Target, bacteriohemerythrin from Comamonadaceae: MNTRLSQGHEAAENPLIWSDAFLLGYGPMDDTHREFVAVVSALIGSDDTRIAACFAEVEKHLRDHFSTEDRWMVETDFPPRDCHIDEHAAVLKSLEEVKERLVQGDFFTVRDFARELAKWFPGHADYLDSALSHWMSKLRTGGKPIVLRRKLSFDGSVIPETK

Starting nanobody, numbered sequentially along the chain: EVQLVESGGGLVQPGGSLRLSCAASGVTLRVLMMGWFRQAPGKGREFVATHMDYRGRVRTNYADSVKGRFTISRDNAGNSVYLQMNSLRAEDTAVYYCLFLGSIVGIGPRAKFYWGQGTQVTVSS

The predicted pose of the binder on its target:
């Protein structure tokens, strides 16, 4: 029997509520981060009848989110990409393990995973995604893909693509 | 406020060695990554080497053109980065820039890139 106290307790303990304090300044990443907050919060607040559907939304989101950011990092030759990509891979590995526990009816482990994602995200965003956001924003100034593919151009200002 | 100061550049013959240094001054950075880039005359900046320490996980990366000849390192306090350059070649001639990724202690947790003004390395017979 599902306990309403357990569901309410999880909802009351969810530290992840969207606010403009999460905005990093690179629109595509900010959009993805809004979705992250939404799907993780929905999983934390789900009852046993919805938990499998909410988990599926989290899985889809994480795979799309991480593959997109990993592609940006590789295509732009982002200097600190290895540790960032490795952290994404570690989260996906945990996701796969939790997915097996969900199939076995272990909803405690699924909710615990959702809460760990919520705890993990602010630090990941402040250190790793902030760096990527700063990098991508400088590259967006109208200059173009040849520089993005092979060369790091960085001077702390708009990067002019000269003749 | 953040000043990155490179030193150790100069003129050297092919086959010689130089050691570049870079440190941040003006603030204390909680440093995530330290690195070196270079720009040869008429070319864009290119990646040389990085050292990253994230939650105790240390990674170093090198451009293929310098692997085995250049070594990046960091002092014990974590405030300075070095580039040991051995077996130098004419094509290593460039302005070398250091790059830090980090957050300013006391201001906030968000990491940003900071870069220096560069030091000239010239490899010539």
């Amino acid at each position: 029997m599902n306990t309403r106290l357990s569901q309410g307790h999880e909802a009351a303990e969810n530290p992840l509520i969207w606010s403009d304090a999460f905005l990093l300044g690179y629109g595509p990443m900010d959009d993805t981060h809004r979705e992250f907050v939404a799907v993780v919060s929905a999983l934390i607040g789900s009852d046993d009848t919805r938990i499998a559907a909410c988990f599926a939304e989290v899985e889809k989101h994480l795979r799309d989110h991480f593959s997109t950011e990993d592609r940006w990092m590789v295509e732009t030759d982002f200097p600190p990409r290895d540790c960032h990509i490795d952290e994404h891979a570690a989260v996906l590995k945990s996701l796969e393990e939790v997915k097996e526990r969900l199939v076995q009816g272990d909803f405690f482990t699924v909710r615990d995973f959702a809460r760990e994602l919520a705890k993990w995200f602010p630090g990941h965003a402040d250190y790793l995604d902030s760096a990527l956001s700063h990098w991508m924003s400088k590259l967006r100034t109208g200059g173009k893909p040849i520089v993005l593919r092979r060369k790091l151009s960085f001077d702390g200002s708009v990067i002019p693509e000269t003749k | 406020e953040v000043q990155l100061v490179e030193s150790g550049g100069g003129l050297v013959q092919p086959g010689g060695s130089l050691r570049l240094s870079c440190a941040a001054s003006g603030v204390t950075l909680r440093v995530l990554m330290m690195g070196w880039f270079r720009q040869a005359p008429g070319k864009g900046r290119e990646f040389v080497a990085t050292h990253m320490d994230y939650r105790g996980r240390v990674r170093t990366n090198y451009a293929d053109s310098v692997k085995g000849r250049f070594t990046i390192s960091r002092d014990n306090a974590g405030n300075s980065v070095y580039l040991q350059m051995n077996s130098l070649r004419a094509e290593d001639t460039a302005v070398y820039y250091c790059l830090f990724l980090g957050s300013i202690v006391g201001i906030g947790p968000r990491a940003k890139f900071y870069w220096g003004q560069g030091t000239q390395v010239t490899v010539s017979s």

All structures and effects described here come from computational predictions of the interface, not from measurements.

## Trial 1

Would the Y54W/P109T variant bind the target more weakly than the starting design, or more strongly?

Prediction: More strongly, most likely. In CDR2, Trp54 keeps the hydrogen bond to target Glu87, and its larger ring reaches target Cys83 and Tyr127. In CDR3, Thr109 gives target Asp126 a hydrogen bond that proline cannot donate. Either swap could be responsible, and both enter the running best.

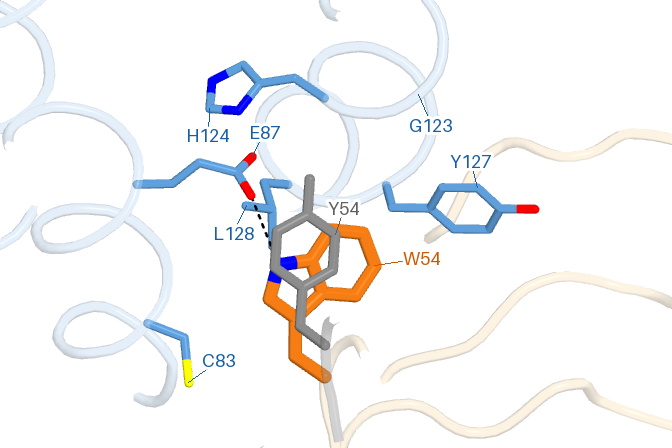
Y54W near target Cys83, Glu87 and Tyr127, with the old side chain gray, the new one orange and target residues blue. These views use one predicted model apiece and draw its polar contacts as dashes; only those that persist from model to model count as bonds in the text.

## Trial 2

How does L99R/A111Y affect affinity?

Prediction: Affinity falls sharply. In CDR3, Leu99 rests on target Pro79, while Ala111 touches target Tyr127 and hydrogen-bonds through its backbone to Asp126 and Ser130. The variant cannot be placed reliably. A charge beside proline or a bulky ring at 111 may fit poorly.

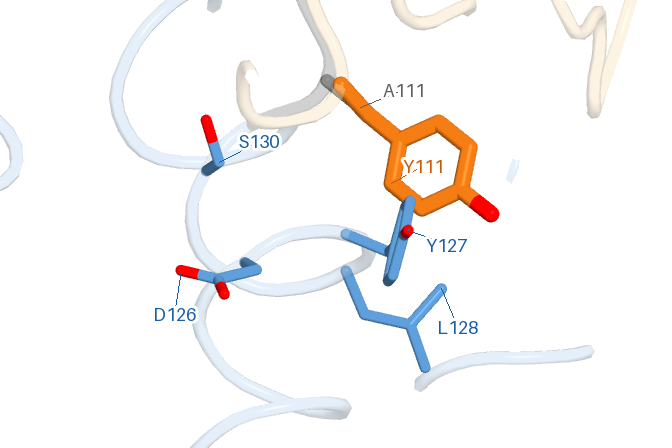
A111Y overlaid on the earlier pose, near target Asp126, Tyr127 and Ser130.

## Trial 3

What would you expect from W54I/F113I?

Prediction: Expect much weaker binding. Phe113 in CDR3 normally nestles among target Phe78, Pro79, Pro80, Ala131 and Trp135. No convincing binding mode emerges with it and binder Trp54 replaced, perhaps because branched isoleucine cannot cover the surface that a flat ring does.

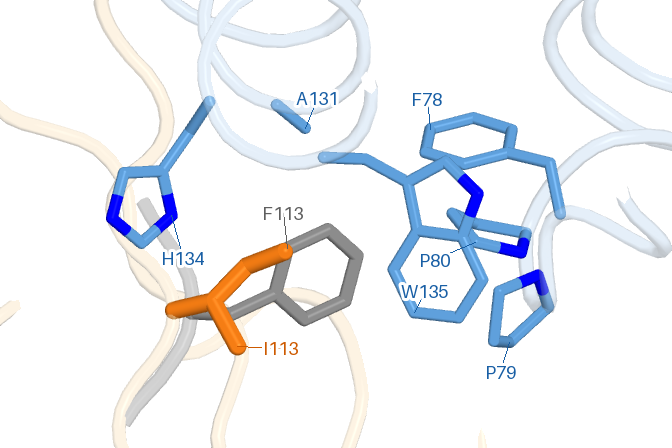
F113I overlaid on the earlier pose, among target Phe78, Pro80 and Trp135.

## Trial 4

Would W54Y/R110K weaken or strengthen binding relative to the running best?

Prediction: Strengthen it, most likely. The restored Tyr54 still hydrogen-bonds to target Glu87. In CDR3, Lys110 retains arginine's links to target Ala21, Leu24 and Asp126, including the salt bridge, but loses Leu23 and Ser130. These contacts do not explain the gain. Both swaps carry forward.

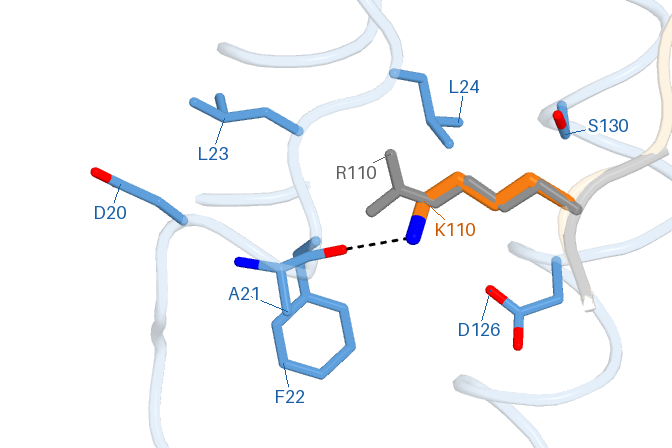
R110K beside target Ala21, Leu24 and Asp126.

## Trial 5

What does M33A/D53E/I107V/K110R do to affinity?

Prediction: Affinity drops greatly, and the binder's placement becomes uncertain. Binder Asp53 and Ile107 have no lasting target contacts, and Arg110 fits in earlier designs. Shortening Met33 in CDR1, which covers target Pro79 and Pro80, is therefore a plausible cause, though it is not tested alone.

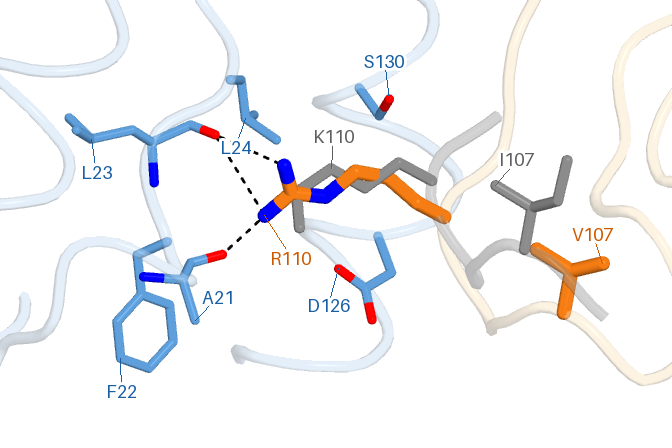
K110R and I107V with target Ala21, Leu24 and Asp126.

## Trial 6

What should happen with L32I/R57K/G108S/T109P?

Prediction: Expect roughly unchanged binding. In CDR1, Ile32 touches target Tyr127 as leucine does, while binder position 108 stays out of steady contact. The binder gives up Arg57's salt bridge to target Glu87 and Thr109's hydrogen bond to target Asp126, suggesting that neither is essential. The running best stands.

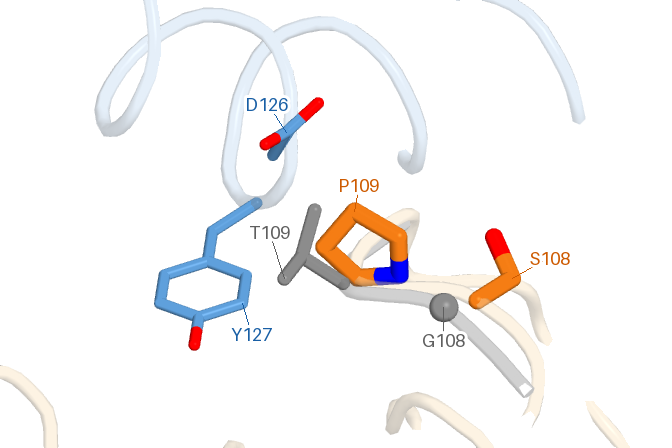
T109P and G108S with target Asp126 and Tyr127.

## Trial 7

Would the L32I/K110Y variant bind more weakly or more strongly?

Prediction: Far more weakly, most likely, with no dependable model of the complex. Since binder Ile32 is tolerated in trial 6, suspicion falls on Tyr110, whose neutral ring cannot reproduce lysine's salt bridge to target Asp126.

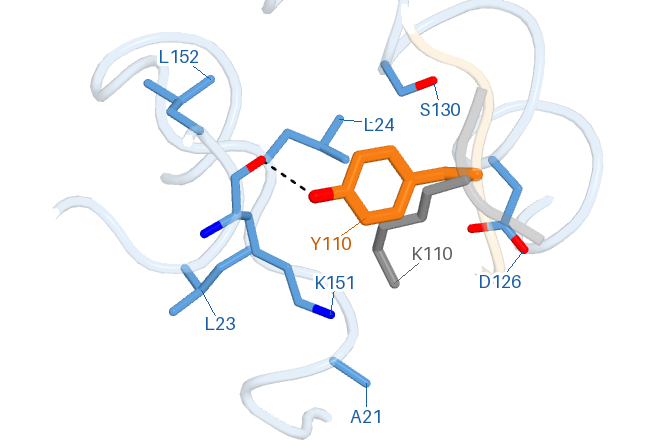
K110Y near target Ala21, Leu24 and Asp126.

## Trial 8

How does affinity respond to R30E/A111G?

Prediction: It decreases steeply. Glu30 in CDR1 keeps arginine's contacts with target Tyr127 despite reversing the charge. Binder Gly111 keeps its backbone hydrogen bonds but no longer packs against that tyrosine, and other contacts with target Glu87, Pro145 and Ile146 disappear. Lost packing, added flexibility or the charge change could each contribute.

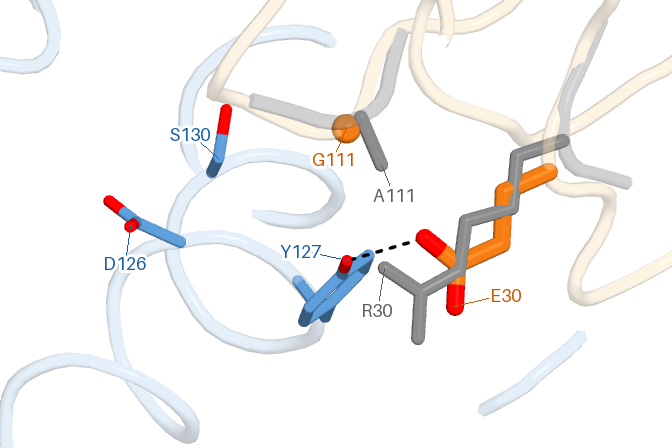
A111G and R30E with target Asp126, Tyr127 and Ser130.

## Trial 9

What would you expect if the binder carried L32F/R55K?

Prediction: Expect weaker binding, probably. Binder Phe32 reaches target Leu128 as well as Tyr127, and Lys55 in CDR2 preserves the salt bridge to target Glu87. However, the binder shifts, breaking other links to target Glu87, Pro145 and Ile146, which may outweigh the added packing.

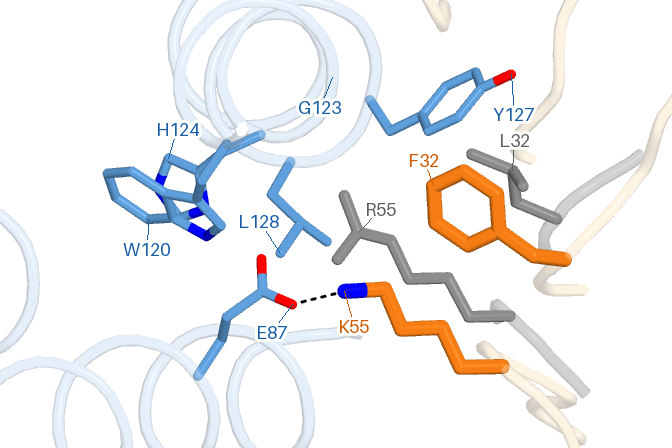
R55K and L32F near target Glu87, Tyr127 and Leu128.

## Trial 10

Would R59K/L99V/K110I/K112N loosen or tighten binding?

Prediction: Loosen it greatly, most likely, leaving no clear binding position. In the running best, Arg59 and Lys110 pair with target Asp86 and Asp126, Lys112 lies against target His134, and Leu99 grazes target Pro79 and Ile146. Removing positive charge from CDR3 may hurt, but the swaps cannot be separated.

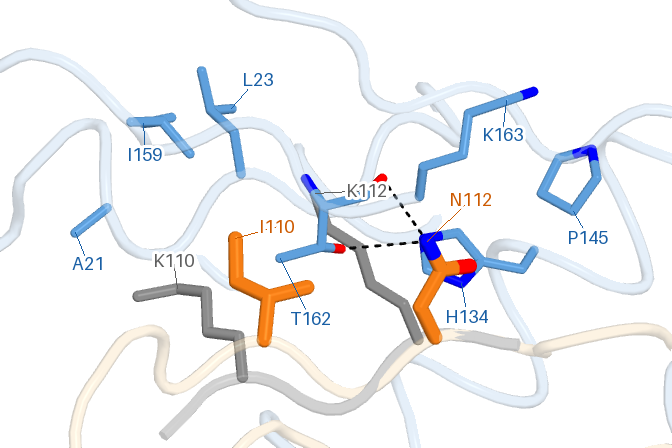
K110I and K112N with target Ala21, Leu23 and His134.

## Trial 11

What effect does M33L/M34V/T109P/A111M have on affinity?

Prediction: None that is discernible, although the binder shifts. Its Leu33 still covers target Pro79 and Pro80, and its position 34 makes no steady contact. Binder Met111 gains packing against target Ala131, while positions 109 and 111 lose their hydrogen bonds to target Asp126. Gains and losses may cancel, and the swaps are not kept.

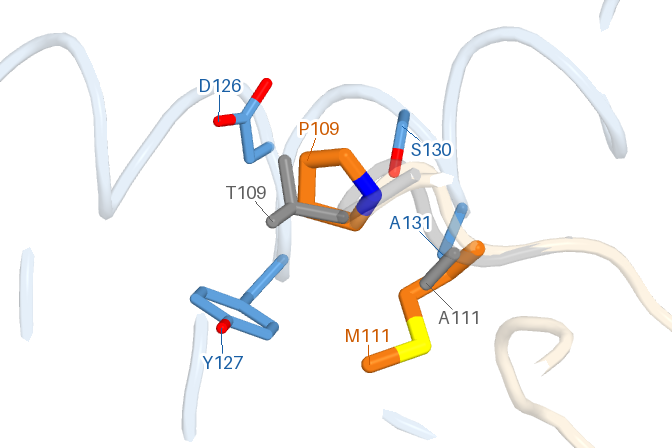
A111M and T109P beside target Asp126, Tyr127 and Ala131.

## Trial 12

What would you anticipate from R55G/K112Y?

Prediction: Expect weaker binding. Binder Tyr112 lies against target His134 as lysine does, but Gly55 has no side chain to pair with target Glu87. That missing salt bridge may matter, though both swaps remove a positive charge.

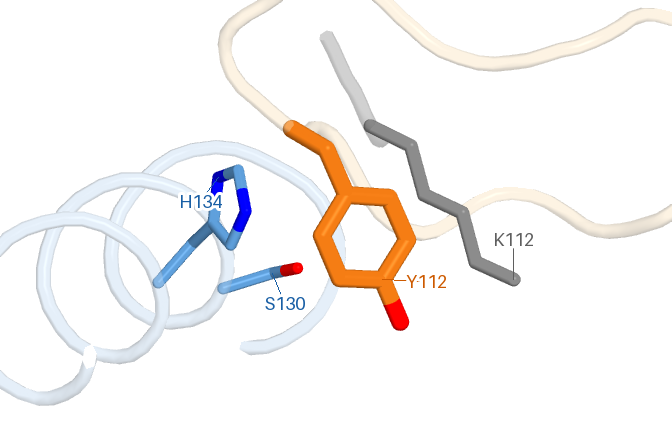
K112Y near target Ser130 and His134.

## Trial 13

Would the M52I/D53E/V105P/A111Q variant bind more weakly or more strongly?

Prediction: More strongly, most likely. Binder Gln111 reaches target Ala131 and keeps Tyr127 and Ser130, while losing the backbone bond to Asp126. In CDR2, Ile52 retains target Pro80 but leaves Cys83. Binder Glu53 and Pro105 make no lasting contact, though proline might stiffen CDR3. The contacts single out no cause, and all four swaps join the running best.

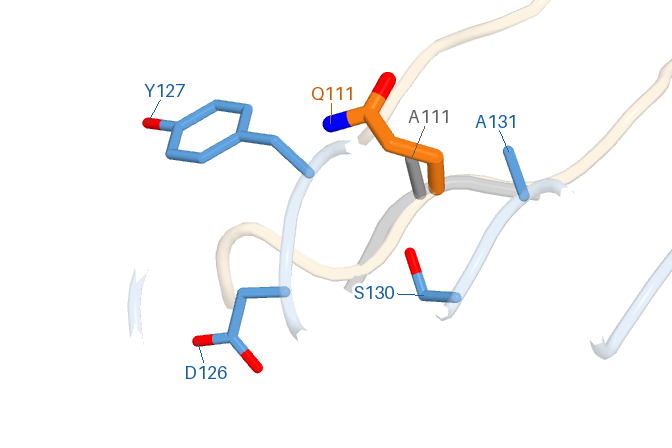
A111Q among target Asp126, Tyr127, Ser130 and Ala131.

## Trial 14

How does I52Y/Y54A/R55S/F113L affect affinity?

Prediction: Affinity decreases markedly, and the binder docks differently. Its Tyr52 finds target Asp82, Cys83 and Asp86, but the short Ala54 and Ser55 lose hold of target Glu87. Binder Leu113 leaves phenylalanine's hydrophobic site for target Tyr127. The new contacts apparently cannot replace the old.

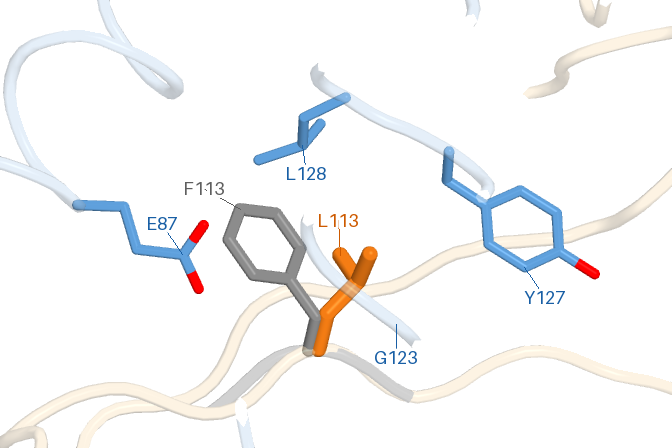
F113L with the old binder overlaid on the new pose, near target Glu87, Tyr127 and Leu128.

## Trial 15

What would you expect from I52Y/F113M?

Prediction: Expect far weaker binding, with no trustworthy arrangement even though binder Tyr54 and Arg55 remain. Flexible Met113 may fill the site by target Phe78 and Trp135 poorly, or binder Tyr52 may crowd target Pro80.

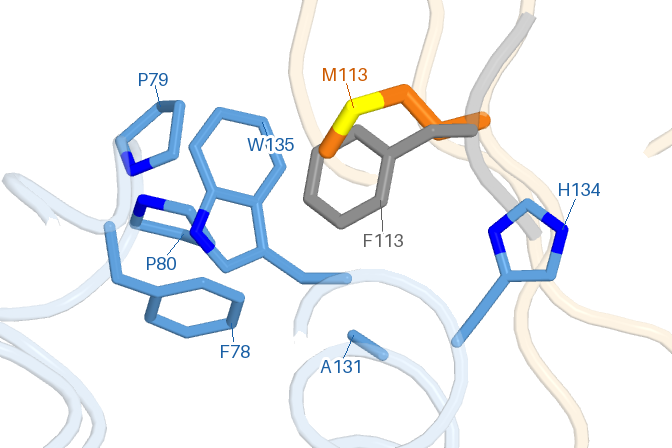
F113M overlaid on the earlier pose, among target Phe78, Pro80 and Trp135.

## Trial 16

Would Y54K/L101Y weaken or strengthen binding?

Prediction: Weaken it severely, most likely, and the binder finds no well-defined position. Its Tyr54 normally lies across target Cys83, Glu87 and Leu128, while Leu101 in CDR3 touches target Pro80 and Ala131. Lysine may lack the necessary flat surface, or tyrosine may be too large at 101.

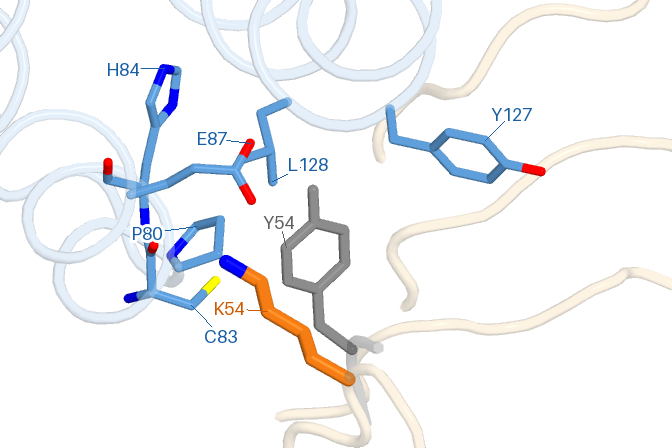
Y54K overlaid on the earlier pose, near target Cys83, Glu87 and Leu128.

## What the target wants

The overall best comes from trial 13: EVQLVESGGGLVQPGGSLRLSCAASGVTLRVLMMGWFRQAPGKGREFVATHIEYRGRVRTNYADSVKGRFTISRDNAGNSVYLQMNSLRAEDTAVYYCLFLGSIPGIGTKQKFYWGQGTQVTVSS

It differs from the start by M52I/D53E/V105P/P109T/R110K/A111Q and is predicted to bind far better, with moderate confidence in the modelled interface.

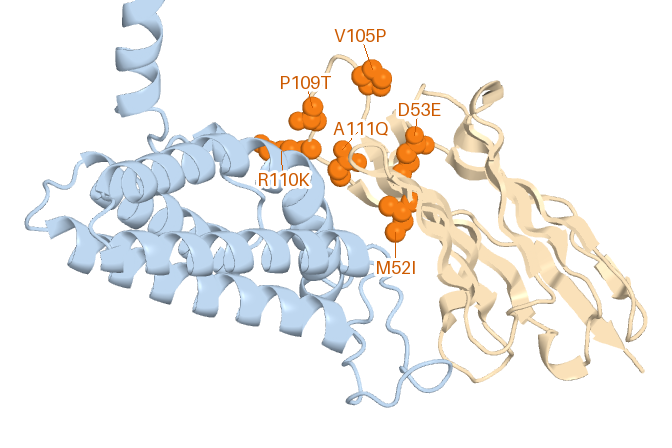
The final complex, with the target pale blue, the binder pale orange and side chains that differ from the start as orange spheres.

The predictions favor hydrophobic cover for target Pro79 and Pro80, supplied by binder Met33, Phe37, Ile52, Leu101 and Phe113, with leucine also tolerated at 33. In CDR2, they favor an aromatic hydrogen-bond donor at 54 and positive charges at 55 and 59, facing target Glu87 and Asp86.

Binder residues 109 to 113 follow the target helix from Asp126 to Trp135. Threonine or proline fits at 109, lysine or arginine at 110, and alanine, methionine or glutamine at 111, while Lys112 meets target His134.

Because every swap comes in combination, individual warnings remain inferences. The predictions argue against replacing binder Phe113, removing the ring at 54 or the charge at 55 or 110, shrinking 33 to alanine, putting tyrosine at 52 or 101, and using glycine or tyrosine at 111.